Our target is ribosomal RNA small subunit methyltransferase A from an Oscillospiraceae bacterium. The site is mostly helical, with aromatic and aliphatic side chains flanked by charged ones.

Here is the target: MNLCDIRTVREILAAFGTETKKGFGQNFLINAAVPEGIADACCDDRDSVIVEIGPGIGCLTAELAKRYKRVIAFEIDRTLIPVLKYTLGSYSNVEVINADILKVDLVEVLREKAAGERVSVCANLPYYITTPILMRLLECGYPFDSITVMVQREVADRLCAAPGSADYGAITASLCYYGAPKKLFTVTAGNFMPAPKVDSAVVRIDLWRDKPVKPQSPELFFKVIRAAFGQRRKTLTNALSTAFPELSKDALTAAVTSCGHDARIRGERLSTAEFAVLADALLPLLS

And here is our starting minibinder, 87 residues long: MSVADVLYFLPKWLYDKSEEFKKNYKKVIEELIKMYKEHKEKIGDKEITEESKYLFRVMIEQLKFLVLLYDIDDEEVEKQVKELEKL

Computed backbone of the complex, before any changes:
Amino acid sequence: MNLCDIRTVREILAAFGTETKKGFGQNFLINAAVPEGIADACCDDRDSVIVEIGPGIGCLTAELAKRYKRVIAFEIDRTLIPVLKYTLGSYSNVEVINADILKVDLVEVLREKAAGERVSVCANLPYYITTPILMRLLECGYPFDSITVMVQREVADRLCAAPGSADYGAITASLCYYGAPKKLFTVTAGNFMPAPKVDSAVVRIDLWRDKPVKPQSPELFFKVIRAAFGQRRKTLTNALSTAFPELSKDALTAAVTSCGHDARIRGERLSTAEFAVLADALLPLLS
Amino acid sequence: MSVADVLYFLPKWLYDKSEEFKKNYKKVIEELIKMYKEHKEKIGDKEITEESKYLFRVMIEQLKFLVLLYDIDDEEVEKQVKELEKL
């Protein structure tokens, strides 16, 4: 069964009398090499449990099931549950849960269902759904090994940017607190029907088992990052003076230089670790 | 058009506005709030489906992501997002 053949997919959906609202305006992958490549690259350990979000009709799910110990798939659309039983019926290592991933207590579910297992996440979703789910996964506190998603190429470039580059931003510095992002491969627009306006990229984020960046106040740390990038063309001191009006520019400059930076540095030059050091230098001044 | 159809449209609409959001996020957010309030007036006291609630949460989280993606640090935007969450 070729789940990348749009005629096959339409026949299956027609046979079940279903057309999902999530499929409205959705770009369908027509090249099986793409889900095969995602499944190959999303996790280094074949003995892992893979959490899939939004399996749809099960195209990526099948490729994951061939490669990994177990697949636990979360699908919000109840009408797809019978479809997935049909398309995935030959696999004994797949469990499908009808749930809203943004509402479910994912940590509790996985501690019960994947106790003692290494767990990684893999998802191919409409892009306006993917990024909210990515942020929840990073913030939820479950010790995933990795998270692999497909996003627009521009988004991938920002997520994976190096400090000082044009694409480096608050999202980049913030993401690197949780893990190490890498762009795995580009997926050109021609791999979809209908073709989107822009190319896509597959991004894998390897989450830290032990975070190398340990700010004393995570809240202050993320505030410093947002402030720096909110006025990225200004010096870091000037950008911070807007966000911390209670501190003098002399105090802010002293904090910046005490961290080893030039007094006129722009915040876009700082790594995630350097932002944490700066936030810790600022913390006693704000008490 | 049902409540679910409108709320399904809003996340897609916001995504399609990414370039305009980058250029003029205040205008895009004002338009988003207007569309949501107009739709809410049409539904009145009708019960909202779980699918519609999900799509609204998706829209809110997408808006927060775009604010972070485009380096927006604006107190007025923070207030508008919180107001939209209450709707």

All structures and outcomes here are computed, with none confirmed by experiment. Each round edits the best binder so far, which we call the parent sequence.

## Round 1

We begin on binder helix 3 with Y54->F + E61->Y. Y54 rests against the target's I76, D100 and L102, and E61 against its P132. Predicted affinity is much higher, and we keep both edits. F54 retains its partners, while Y61 adds target L102, M135 and R136. The new ring plausibly covers more nonpolar surface, though we cannot separate the two edits.

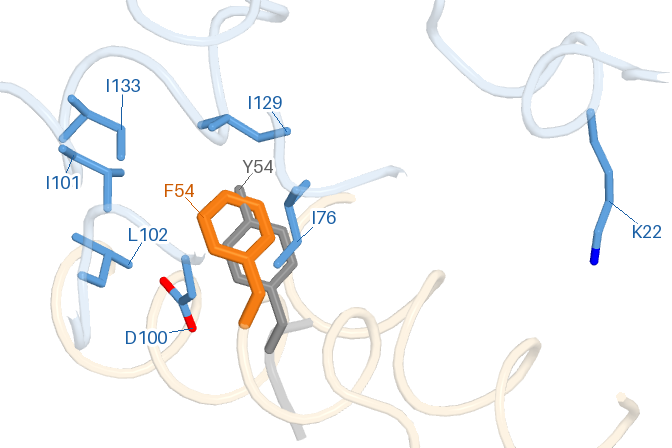
Y54->F near target I76, D100 and L102, with the old side chain gray, the new one orange and target residues blue. Here and below, any dashes link polar atoms that lie close in one sampled model; the description keeps to bonds found in a majority of the models.

## Round 2

Next comes K12->A + R57->H. K12 touches target Y128; R57 forms a salt bridge with target D100 and lies against L102 and K103. This is expected to be a far weaker binder. A12 only grazes Y128, and H57 loses the bridge, so either shortened side chain could be responsible.

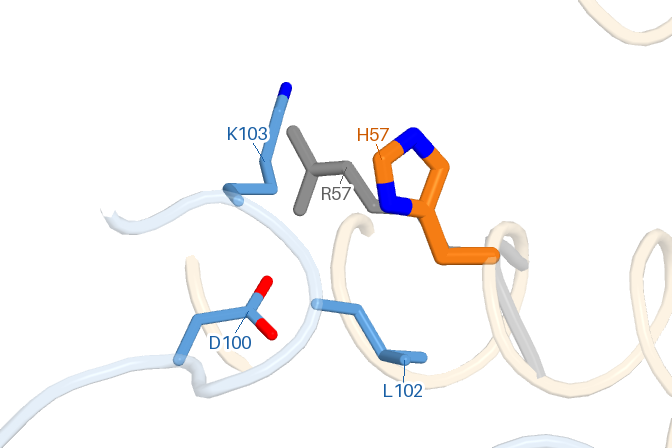
R57->H beside target D100, L102 and K103.

## Round 3

Now consider K12->Y + F65->T. K12 meets target Y128, and F65 sits on target T131, M135 and I171. Predicted affinity falls sharply, and the binder cannot be placed reliably. Small, polar threonine may leave that hydrophobic patch uncovered, though Y12 could also contribute.

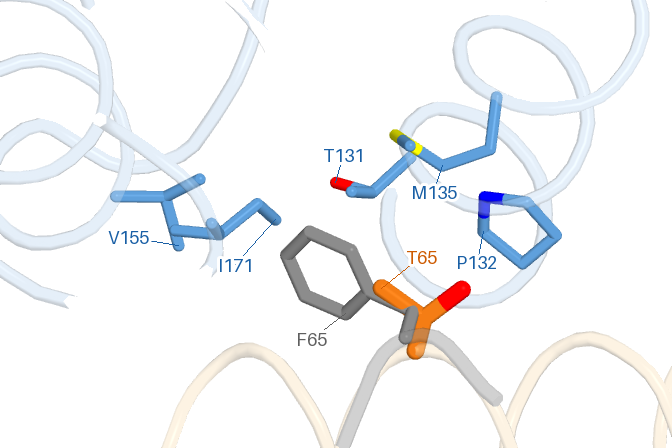
F65->T among target T131, M135 and I171.

## Round 4

In D5->E + V58->A + L69->Y, D5 has no steady partner, V58 touches target I129 and P132, and L69 contacts target R158, including a backbone hydrogen bond. Predicted affinity is higher, making this the parent sequence. E5 stays free, A58 keeps P132, and Y69 adds target V155, while binder F54 now reaches I129. Broader packing by these rings may explain the gain.

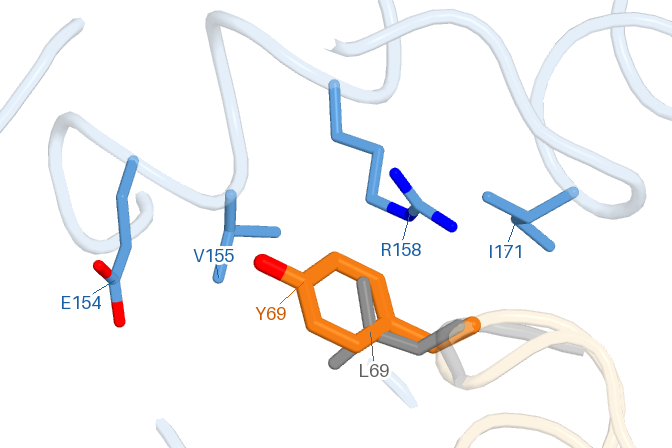
L69->Y near target V155 and R158.

## Round 5

Take L55->I + D71->S. L55 brushes target I129. D71, in a loop, pairs with target R158 and R232, hydrogen-bonds to A170's backbone and touches F229. We expect a weaker binder. I55 makes no steady contact, and S71 keeps only F229. Losing the carboxylate's network probably outweighs a new bridge from binder K64 to target E139.

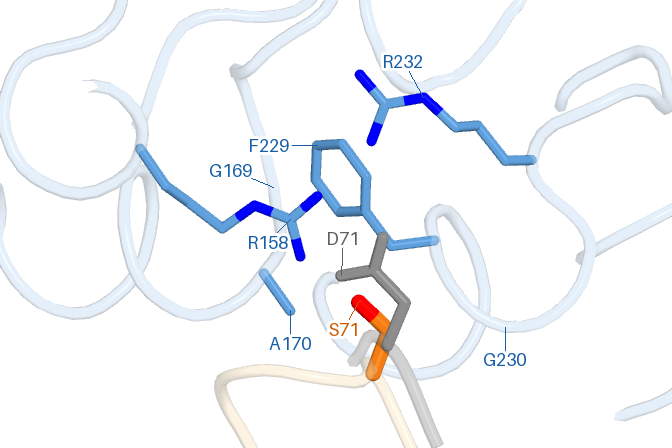
D71->S with target R158, A170, F229 and R232.

## Round 6

With E50->V + D73->L, we replace two acids: E50 grazes target I76 and K103, and D73 touches target R226. Predicted affinity comes out lower. Yet V50 settles against I76, and L73 adds target A227, so the contacts don't explain the loss.

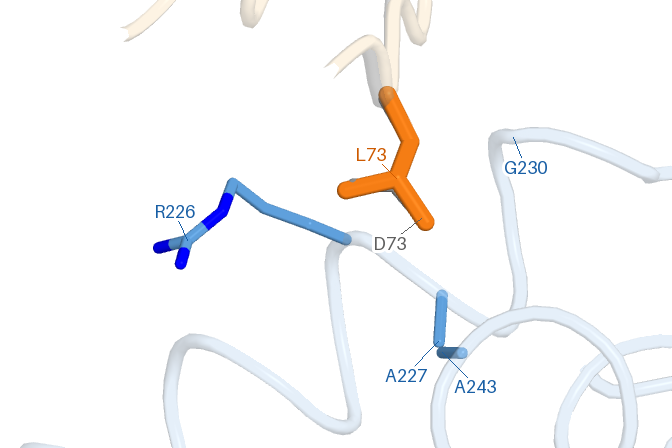
D73->L beside target R226 and A227.

## Round 7

What about E51->R + L55->R + D73->K? E51 lies near the like-charged target D77, L55 skims target I129, and D73 meets target R226. The variant is expected to bind more weakly. Neither arginine finds a steady partner, while K73 touches target R226 and A227. Both replacements at 73 remove negative charge beside R226, a possible shared cost.

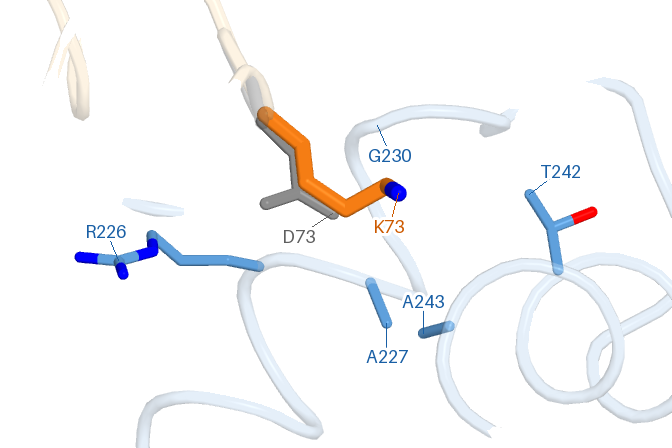
D73->K beside target R226 and A227.

## Round 8

P11->L changes a helix 1 residue resting on target Y128. Predicted affinity rises, and L11 joins the parent sequence. Leucine touches the same tyrosine, so the benefit may come from removing proline, which interrupts a helix's backbone hydrogen bonding.

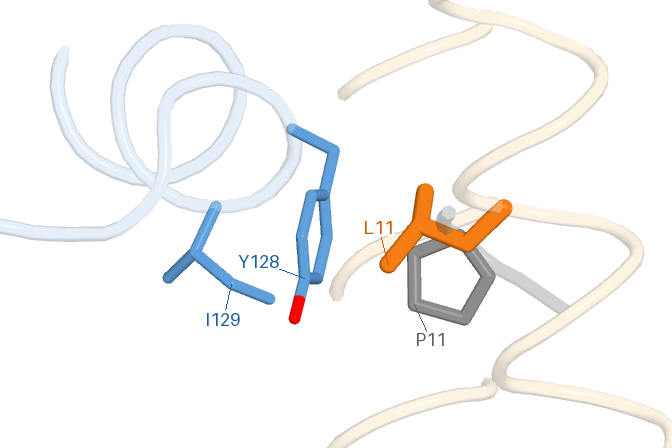
P11->L near target Y128 and I129.

## Round 9

We turn to Y8->V + L68->A. Y8 touches target F24 and Y128 and hydrogen-bonds to the backbone of F24 and G25. L68 lies against target I171 and R226, with a backbone hydrogen bond to I171. We expect a much weaker binder, and no dependable pose emerges. Shrinking either side chain could remove important packing.

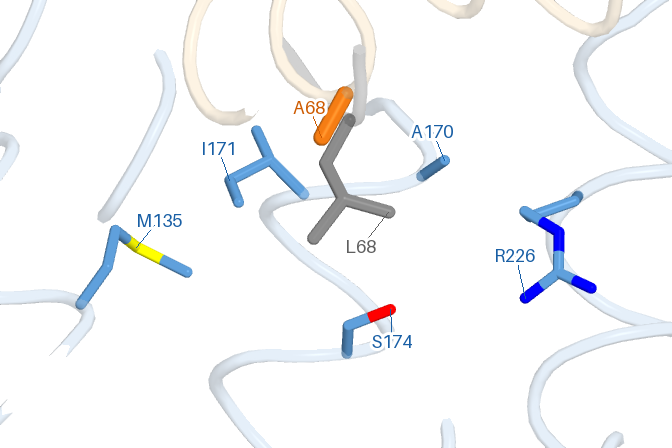
L68->A near target I171 and R226.

## Round 10

Here we have R57->S + K64->Y + D71->I. R57 bridges to target D100, K64 brushes target M135, and D71 bridges to target R158 and R232. Predicted affinity is far lower. The binder's placement is uncertain, but neither serine nor isoleucine can form those salt bridges, a likely cost.

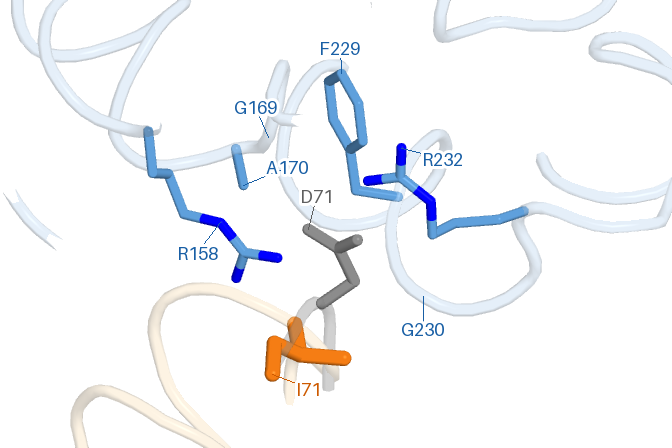
D71->I with target R158, A170 and R232.

## Round 11

In E5->D + L11->N, E5 lightly touches target F24 and L11 leans on target Y128. Predicted affinity is essentially unchanged, and the parent sequence stays. D5 has no steady contact, while N11 still meets Y128. This suggests that replacing proline matters more than adding a hydrophobic side chain.

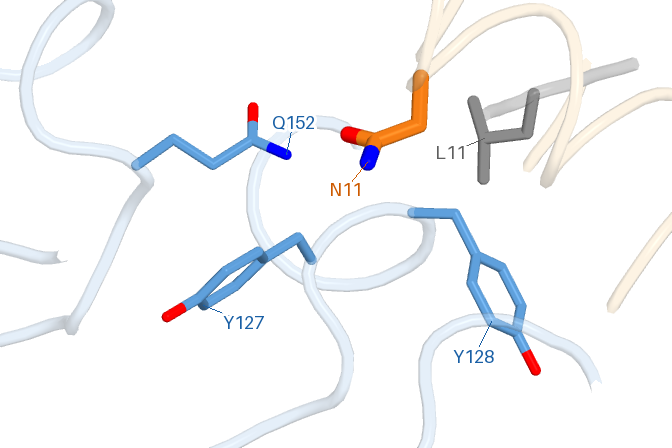
L11->N near target Y127, Y128 and Q152, with the old binder laid onto the new pose.

## Round 12

Consider L11->E + E51->S + Y61->L. L11 touches target Y128, E51 now lacks a steady partner, and Y61 spans target L102, P132, M135 and R136. The result is lower predicted affinity. E11 keeps Y128 and S51 stays free, but L61 misses R136, and binder Y15 loses its hydrogen bond to target Q152. Either loss may matter.

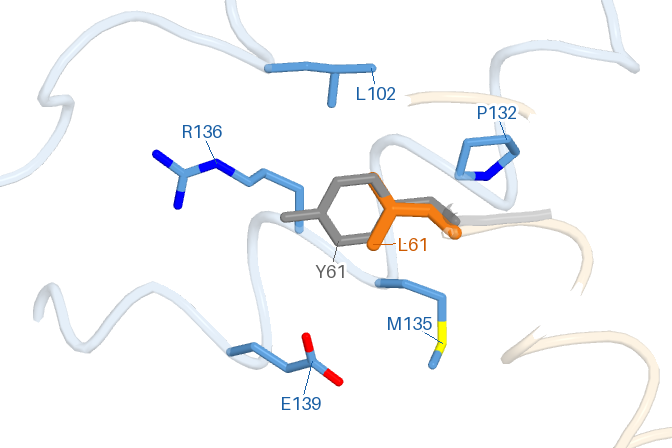
Y61->L among target L102, P132, M135 and R136.

## Round 13

K27->E + Y69->L pairs a helix 2 residue lacking steady target contact with the tyrosine on target V155 and R158. This is expected to be a weaker binder. E27 remains unengaged, and L69 keeps R158 but loses V155. That mirrors round 4 and suggests the ring's reach helps, although neither round isolates it.

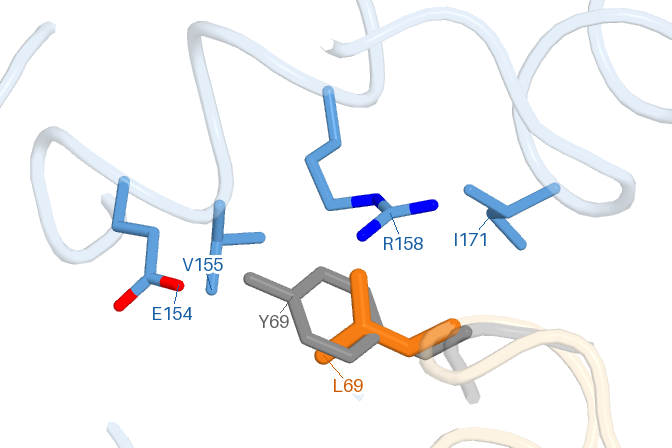
Y69->L near target V155 and R158.

## Round 14

Now take L68->F + Y69->L. L68 contacts target I171 and R226, and Y69 target V155 and R158. Predicted affinity drops steeply, leaving no trustworthy pose. Since round 13 shares L69 and loses less, phenylalanine may be too bulky at 68.

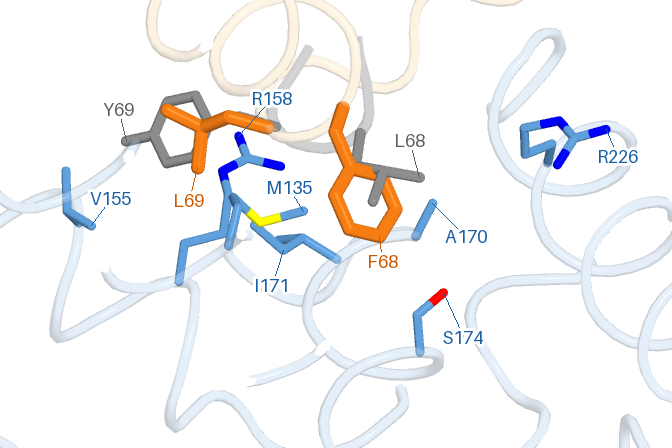
L68->F + Y69->L with target V155, R158, I171 and R226.

## Round 15

Our edits are L68->V + D71->F + E78->Q. L68 sits against target I171 and R226, D71 pairs with target R158 and R232, and E78 just reaches R226. A far weaker binder is expected, with no reliable placement. Valine's shorter, branched shape or the missing carboxylate at 71 could be the cause.

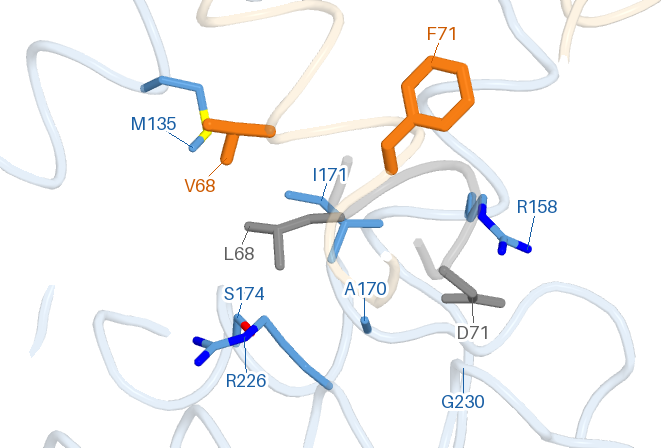
D71->F + L68->V near target R158, I171 and R226, with the variant laid onto the parent's pose.

## Round 16

V3->A + Y70->R changes two residues without steady target contacts. Predicted affinity is higher, and both edits carry forward. A3 stays free, R70 sits near the like-charged target R158, and binder D71 loses its bridge to that arginine. These contacts offer no explanation for the gain.

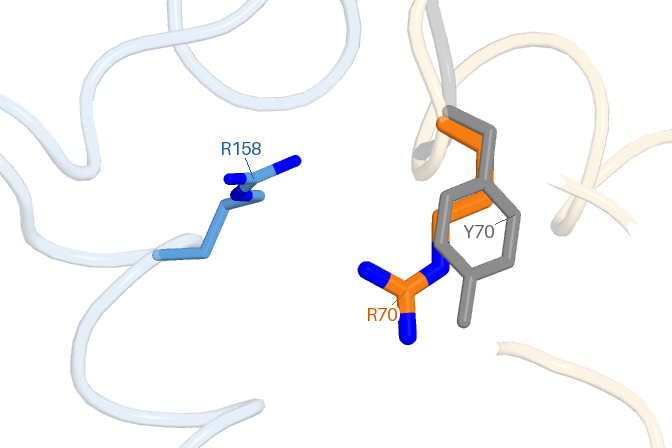
Y70->R beside target R158.

## Round 17

R57->S replaces the arginine that bridges to target D100 and lies along L102 and K103. Predicted affinity is much lower, and the pose becomes uncertain. This single edit isolates R57, whose reach and charge probably both matter, consistent with rounds 2 and 10.

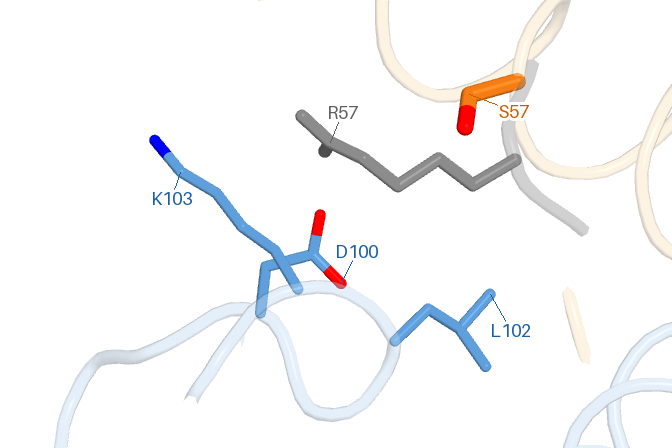
R57->S near target D100, L102 and K103, with the variant laid onto the parent's pose.

## What the predictions favor

The best design comes from round 16 and carries V3->A + D5->E + P11->L + Y54->F + V58->A + E61->Y + L69->Y + Y70->R. Its modelled interface is confident, and its predicted affinity is far higher than at the start.

Here is its sequence: MSAAEVLYFLLKWLYDKSEEFKKNYKKVIEELIKMYKEHKEKIGDKEITEESKFLFRAMIYQLKFLVLYRDIDDEEVEKQVKELEKL

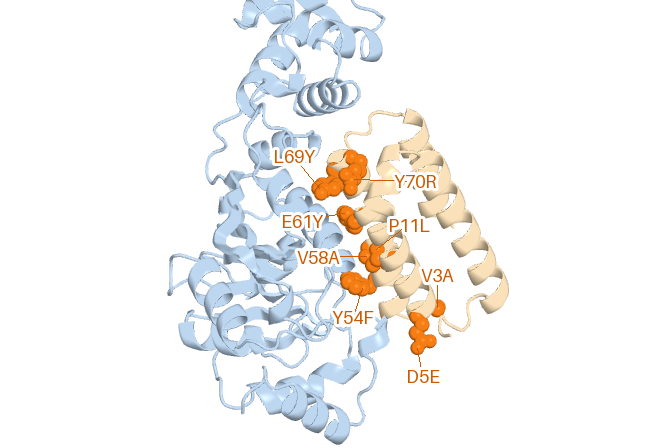
The final complex, with the target pale blue, the binder pale orange and side chains changed from the start as orange spheres.

The predictions favor an aromatic face on binder helix 3: F54 on target I76 and L102, Y61 across target P132, M135 and R136, F65 on target M135 and I171, and Y69 reaching target V155. Leucine appears to suit position 68. On helix 1, Y8 meets target F24, while L11, K12 and Y15 gather around target Y128.

They also favor well-placed charges, most clearly binder R57 facing target D100, along with binder D71 by target R232 and A170, and perhaps binder D73 by target R226.

So avoid shortening R57 or restoring proline at 11. With less certainty, because those edits come in combinations, the predictions also argue against shrinking the interface rings, reshaping L68 or removing the loop's acids.